Substitutions in a nanobody against a WYL domain-containing protein

The starting design is a nanobody of 113 residues that sets all three of its binding loops, CDR1, CDR2 and CDR3, against the strands and loops of its target, a WYL domain-containing protein from Pseudomonadota. All structures and outcomes here are computed predictions, untested by experiment.

Target sequence, possibly one domain of the protein: MTAQLPCGAQDLLEAAIVQKRRLNLVCLNQADQQINYQHILPLDVFSREGVEWLSFMYADDHGGIRRVDINTAKILSFQAVDNRQPILQYQCS

Starting design: QVQLVESGGGLVQPGRSLRLSCAASGYTIILARLAWYRQAPGKQRELVASIDFDGDTKYADSVKGRFTISRDNGKNTVYLQMNSLKPEDTAVYYCNVDDGLYWGQGTQVTVSS

Co-folded model of the target and the binder:
């Protein structure tokens, strides 16, 4: 069974990628623990073997770059960190 | 706490050059979009130059060919090289991170004969 974000939410991620907007992202890890990623740079949304993934980068506390792929079904919320219009945000209900 | 500290401003004659620096602390700039804005008395703040994390740059038409934005991620710093300065470049210059997320306090640049 493939789980995906609602179409409107996927469009928001794709818009953030095209616009190079930084996001605050809240998701669940494999143990269903909430993980907060601050100021991430979304890179791509892609499907592989029926699963939709978000690829993103963030700067760790030591100035290094980390790259992460997450199953978009595990995303709880995201919002752009900037004040540009249009406002870009999503919350899972 | 995030701080952006601009430096390098001053009073110069037309045709001279200045190099502005903006050092960030409390925030790692390696993935940020960085920008310089300026505001002259009685005018709205305007974008001068921006540089994205991948090195892509944009410039206001009034400064193209004269100003160069650059970044040094290792020093957590963004620069503005300002050549061929004109009186109309007189303004307070502000460092900006991520499209208005963080702002510096500004550094005065005055170009007068």
């Amino acid at each position: 069974m493939t789980a995906q974000l609602p179409c409107g939410a996927q469009d928001l991620l794709e818009a953030a990628i095209v616009q190079k907007r930084r996001l605050n992202l809240v998701c669940l890890n494999q143990a269903d623990q909430q993980i907060n990623y601050q100021h991430i740079l979304p890179l791509d949304v892609f499907s592989r073997e029926g699963v939709e993934w978000l690829s993103f980068m963030y700067a760790d506390d030591h100035g290094g770059i980390r790259r992460v792929d997450i199953n978009t079904a595990k995303i709880l919320s995201f919002q752009a960190v900037d004040n540009r219009q249009p406002i870009l945000q999503y919350q899972c209900s | 706490q995030v701080q952006l500290v601009e430096s390098g401003g001053g009073l110069v004659q037309p045709g001279r050059s200045l190099r502005l620096s903006c050092a960030a602390s409390g925030y790692t700039i390696i993935l940020a979009r960085l920008a310089w804005y300026r505001q002259a008395p009685g005018k709205q703040r305007e974008l001068v130059a921006s540089i994205d994390f991948d090195g892509d740059t944009k410039y206001a038409d009034s400064v193209k060919g004269r100003f160069t934005i650059s970044r040094d991620n290792g020093k957590n710093t963004v620069y503005l090289q300002m050549n061929s300065l004109k009186p109309e470049d007189t303004a307070v210059y502000y460092c900006n991170v991520d499209d208005g997320l963080y702002w510096g306090q500004g550094t005065q640049v005055t170009v007068s004969s």

Numbering runs sequentially along each chain and follows no antibody scheme. Residues belong to the binder unless identified as the target's.

In CDR1, Tyr27 meets target His39, while Thr28, Ile30 and Leu31 cover a largely nonpolar patch formed by target Met57, Tyr58, Ala59 and Ile65. In CDR2, Phe53 rests on target Leu41 and Asp54 pairs with target Lys20. In CDR3, Asp98 and Asp99 form salt bridges with target Arg22 and Arg84, respectively, and Leu101 touches target Val81.

The first design carries L31Q. Leu31 lies against target Met57 and Tyr58, and its backbone hydrogen-bonds to target Arg22. With this substitution, the nanobody is predicted to bind far more loosely, so the starting design stays. The variant cannot be placed reliably on the target; a polar amide probably suits this nonpolar patch poorly.

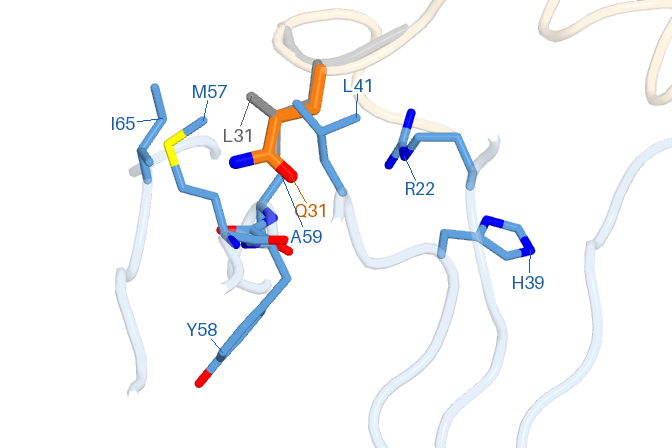
L31Q overlaid on the earlier pose, with the old side chain gray, the new one orange, and target residues including Arg22, Met57 and Tyr58 blue. Only one of the repeated predictions is pictured each time, with dashes for its possible hydrogen bonds; the discussion ignores those that don't recur across predictions.

The next design combines Y27M and T28I. Tyr27 touches and hydrogen-bonds to target His39, and Thr28 contacts target Ala59. The variant is predicted to perform far better and becomes the best design so far. Met27 only grazes target Arg22, while Ile28 covers target Ala59 and Gly63. Leu31 loses its backbone hydrogen bond but reaches target Leu41, and Asp52 and Phe53 gain contact with target Lys20. Broader packing may explain the gain, though this design cannot separate the two substitutions.

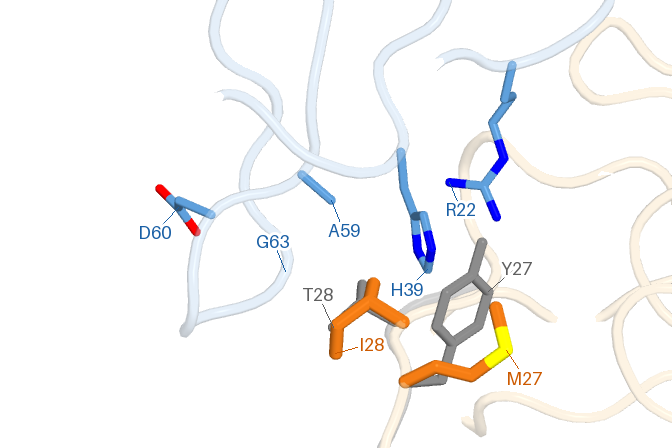
Y27M and T28I with target Arg22, His39, Ala59 and Gly63.

On that background, D98T replaces an aspartate that pairs with target Arg22 and touches target Val81. In the model it enhances binding, so the best design so far now carries Y27M, T28I and D98T. Thr98 hydrogen-bonds to target His39 and lies against both it and target Asp82. Met27 now meets target His39, Ile28 reaches target Asp61, and Leu31 recovers its backbone bond, while a few contacts go, including a hydrogen bond from Arg33 to the backbone of target Gln19. A small, neutral side chain may sit more comfortably than an acid beside target Asp82.

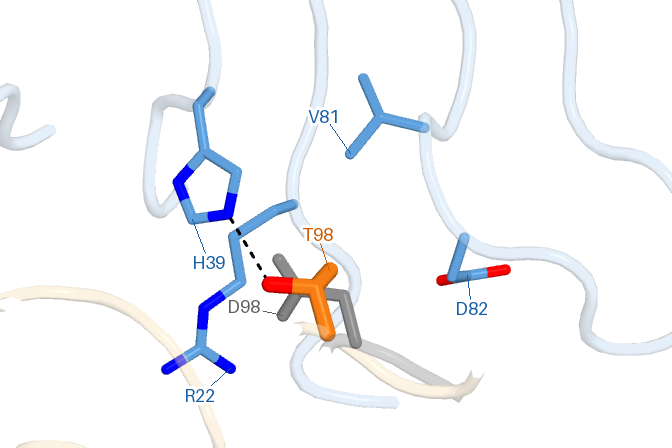
D98T with target Arg22, His39, Val81 and Asp82.

R33F removes a CDR1 arginine lying near two like charges, target Arg22 and Arg84. When it is introduced, the predicted complex is far weaker. Phe33 hardly reaches target Arg22, and Thr98 adds contact with target Val81. The contacts do not explain the loss, a reminder that apparent repulsion is not enough to judge a residue by.

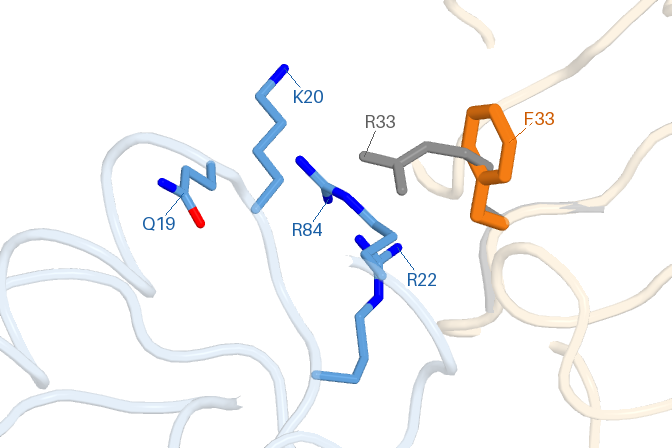
R33F with target Gln19, Lys20, Arg22 and Arg84.

M27Y and A32T come together in CDR1, where Met27 rests on target His39 and Ala32 just brushes target Arg22 and His39. This variant is expected to perform far worse than the best design so far. No dependable binding arrangement emerges, so the cause cannot be traced to particular contacts.

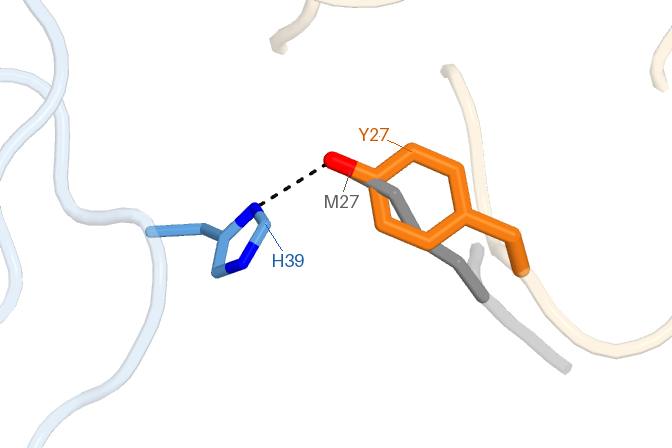
M27Y with target His39.

D52F replaces a CDR2 aspartate that now forms a salt bridge with target Arg22. This binder is computed to bind far more weakly. Its placement is uncertain, but a bulky, neutral ring cannot supply that charge pairing, which is a likely cost.

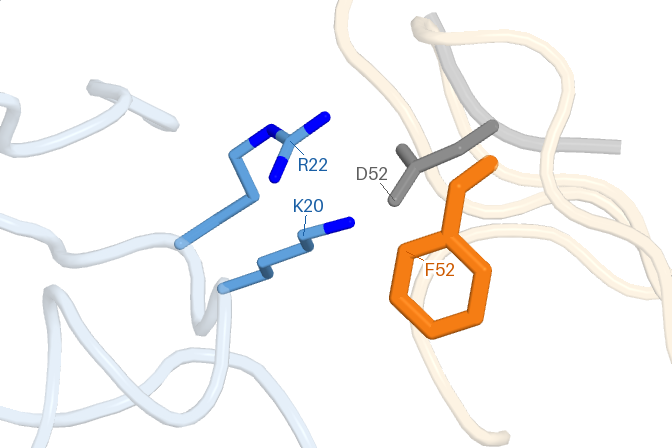
D52F with target Lys20 and Arg22.

Another design pairs R33S with T98D. Arg33 sits near target Arg22 and Arg84, while Thr98 contacts target His39 and Asp82. With both substitutions, predicted binding is far looser. Ser33 scarcely touches target Arg22. Asp98 keeps the hydrogen bond to target His39 but no longer lies against target Asp82, and Asp99 loses a backbone-to-backbone hydrogen bond with target Asn83. Either substitution could be responsible.

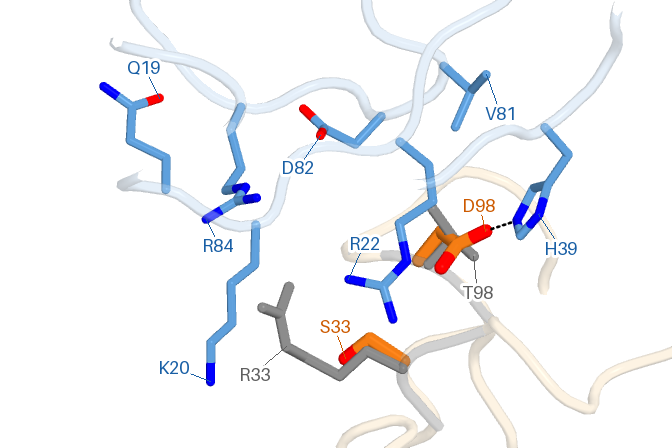
R33S and T98D with target Arg22, His39, Asp82 and Arg84.

G100K adds a side chain to a CDR3 glycine whose backbone hydrogen-bonds to target Asn83. The variant is predicted to fare far worse than the best design so far. Lys100 keeps that bond, but neighboring Asp99 loses its own to the same target residue. Glycine's backbone freedom may let the loop make both.

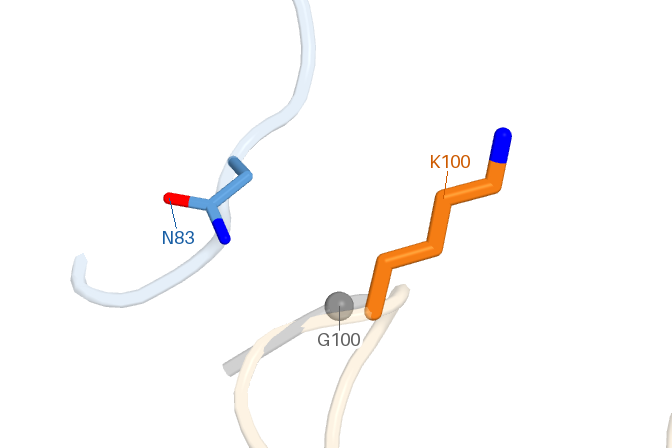
G100K with target Asn83.

F53I changes the CDR2 ring that lies across target Leu41 and Met57. As modeled, it greatly impairs binding. Ile53 retains only target Leu41, although Asp54 gains a salt bridge with target Lys20. Being nonpolar seems insufficient here without the reach of the flat ring.

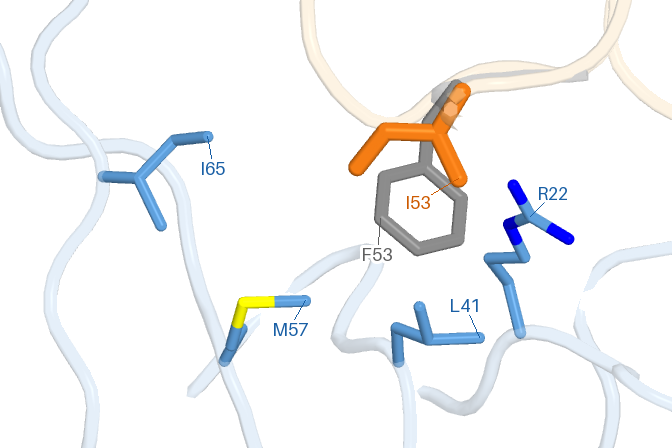
F53I with target Arg22, Leu41, Met57 and Ile65.

M27Y alone restores the original tyrosine where methionine touches target His39. The predicted complex is weaker. Tyr27 touches and hydrogen-bonds to that histidine, and Tyr102 also contacts it, but Thr98 loses its hydrogen bond there. Tyrosine may compete with Thr98 for the same partner. This comparison gives Met27 credit of its own, at least on this background.

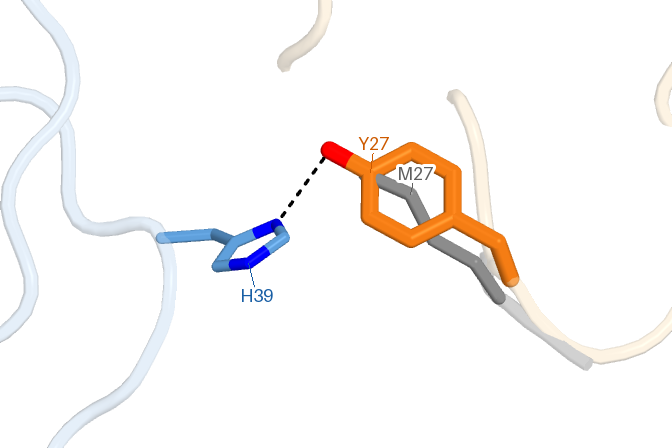
M27Y beside target His39.

M27L puts leucine at the same contact with target His39. The variant is expected to perform far worse than the best design so far. Leu27 still touches the histidine, and Arg33 is no longer close to target Arg22, so the contacts offer little explanation. Methionine's flexible, unbranched chain may fit better than either a branch or a ring.

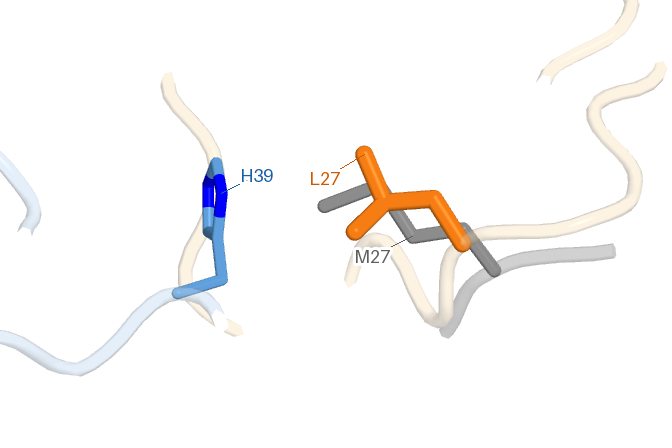
M27L with target His39.

F53P substitutes proline for the phenylalanine on target Leu41 and Met57. This binder is computed to bind far more weakly, and it finds no reliable position. Proline probably cannot cover the same surface and may also distort CDR2.

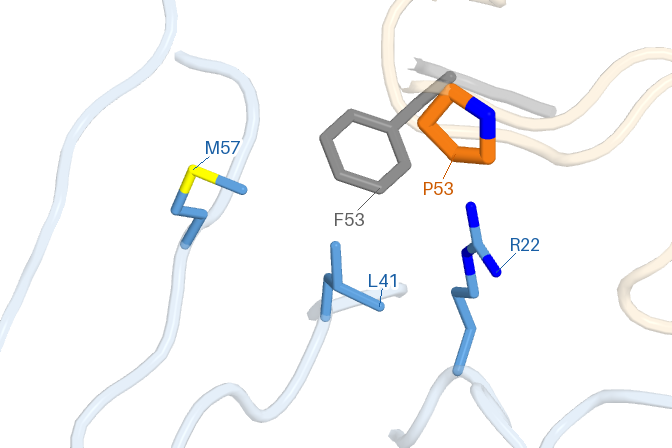
F53P overlaid on the earlier pose, with target Arg22, Leu41 and Met57.

L31W enlarges the leucine now nestled against target Met57, Tyr58 and Ile65. The nanobody is predicted to bind far more loosely. Trp31 keeps leucine's contacts and adds target Leu41, and Asp54 pairs with target Lys20. However, Ile28, Ile30 and Phe53 lose target Asp61, Ile65 and Met57, respectively. The large ring seems to gain contact by displacing its neighbors.

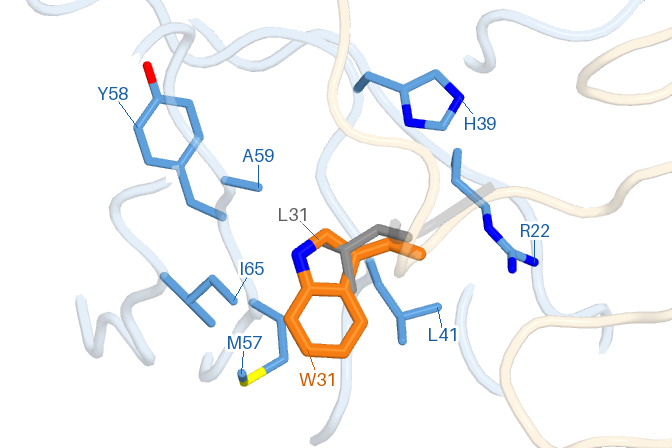
L31W with target Leu41, Met57, Tyr58 and Ile65.

L31D and A32W change that same leucine and the adjacent alanine, which skims target Arg22 and His39. Predicted performance is far worse than that of the best design so far, with no trustworthy arrangement to inspect. A charge on the nonpolar patch, extra bulk beside it, or both could be the cause.

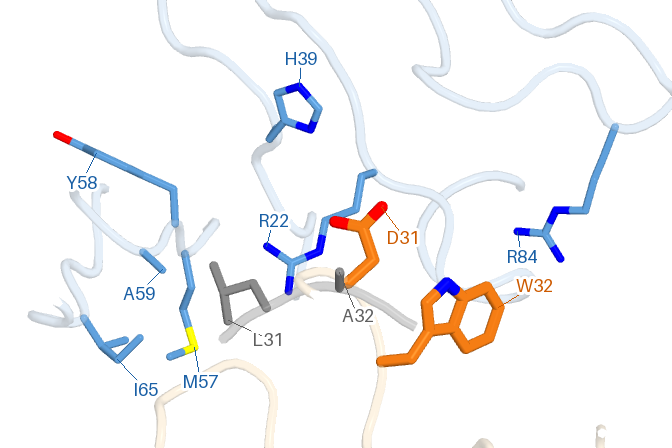
L31D and A32W with target Arg22, His39, Met57, Tyr58 and Ile65.

I28Y replaces the isoleucine touching target Ala59, Asp61 and Gly63. In the model it leaves binding about the same, and Ile28 is retained. Tyr28 gives up target Ala59, lies along target Asp61, His62 and Gly63, and hydrogen-bonds to the backbone of target Asp61. This target loop appears to have room for a larger residue, with new contacts offsetting the lost one.

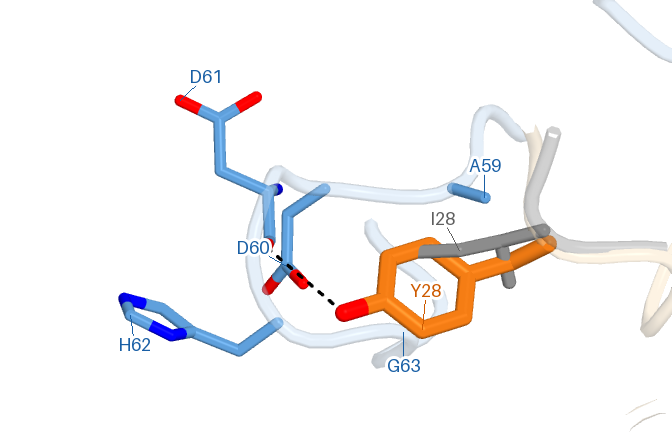
I28Y with target Ala59, Asp61, His62 and Gly63.

D52G removes the side chain that pairs with target Arg22. The predicted complex is far weaker. Gly52 makes no lasting target contact, and Arg33 no longer sits near target Arg22 and Arg84. Since both a large and a tiny replacement fare badly, the missing salt bridge is a likelier cause than crowding alone.

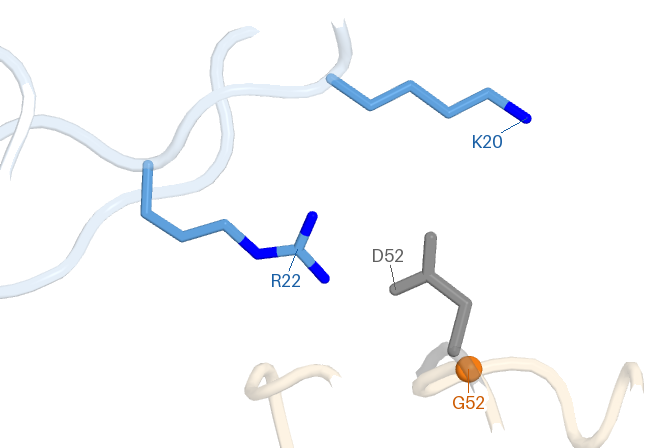
D52G with target Lys20 and Arg22.

F53D puts an acid where phenylalanine covers target Leu41 and Met57. The variant is expected to perform far worse than the best design so far. Asp53 pairs with target Arg22 and Asp54 with target Lys20, but the ring's packing disappears and Ile28 loses target Asp61. Added salt bridges apparently cannot replace that nonpolar contact.

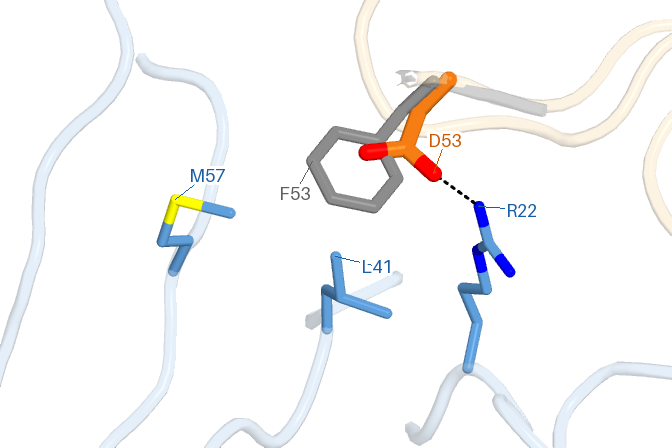
F53D with target Arg22, Leu41 and Met57.

R33N and D52E together alter the arginine near target Arg22 and Arg84 and the aspartate paired with target Arg22. This binder is computed to bind far more weakly. Asn33 only grazes target Arg22, and Glu52 holds no stable contact despite keeping its charge. The acid's length may matter, although losing Arg33 could also account for the result.

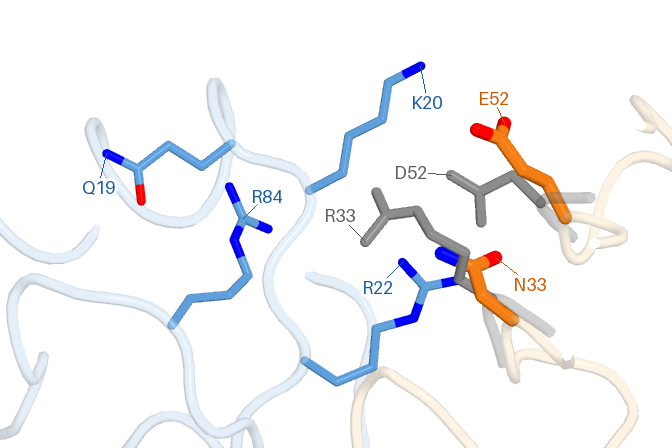
R33N and D52E with target Gln19, Lys20, Arg22 and Arg84.

The best design overall carries Y27M, T28I and D98T. It is predicted to bind far better than the starting design, and its interface is modeled with confidence.

Final design: QVQLVESGGGLVQPGRSLRLSCAASGMIIILARLAWYRQAPGKQRELVASIDFDGDTKYADSVKGRFTISRDNGKNTVYLQMNSLKPEDTAVYYCNVTDGLYWGQGTQVTVSS

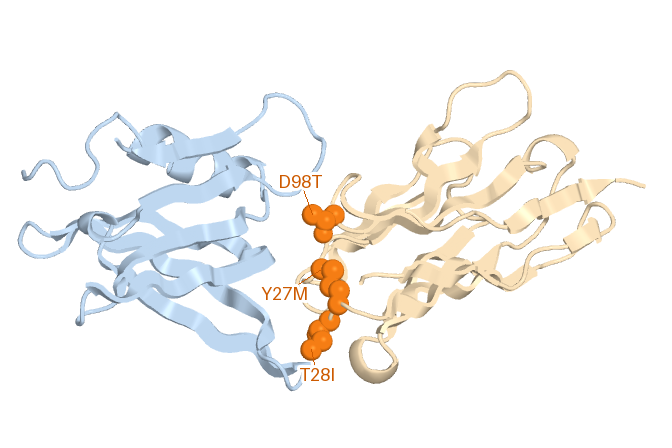
The whole final complex, with the target pale blue, the binder pale orange, and the side chains changed by Y27M, T28I and D98T as orange spheres.

For this target, the predictions favor well-fitted nonpolar side chains over target Leu41, Met57, Tyr58 and Ile65: leucine at binder position 31 and phenylalanine at 53, with Ile30 alongside. Around target His39, they favor flexible methionine at 27 and small, neutral threonine at 98. Position 28 accepts isoleucine or tyrosine. They also favor keeping Asp52 for its salt bridge with target Arg22, Gly100 for the backbone pairing with target Asn83, and Arg33 despite its positive neighbors. Asp99 and Leu101 contact target Arg84 and Val81, though neither they nor Ile30 are varied here.

The predictions argue against polar or oversized residues at 31, tyrosine or leucine at 27, losing the ring at 53, and removing the charges at 33 or 52. A new hydrogen bond or salt bridge is best judged together with what its neighbors lose.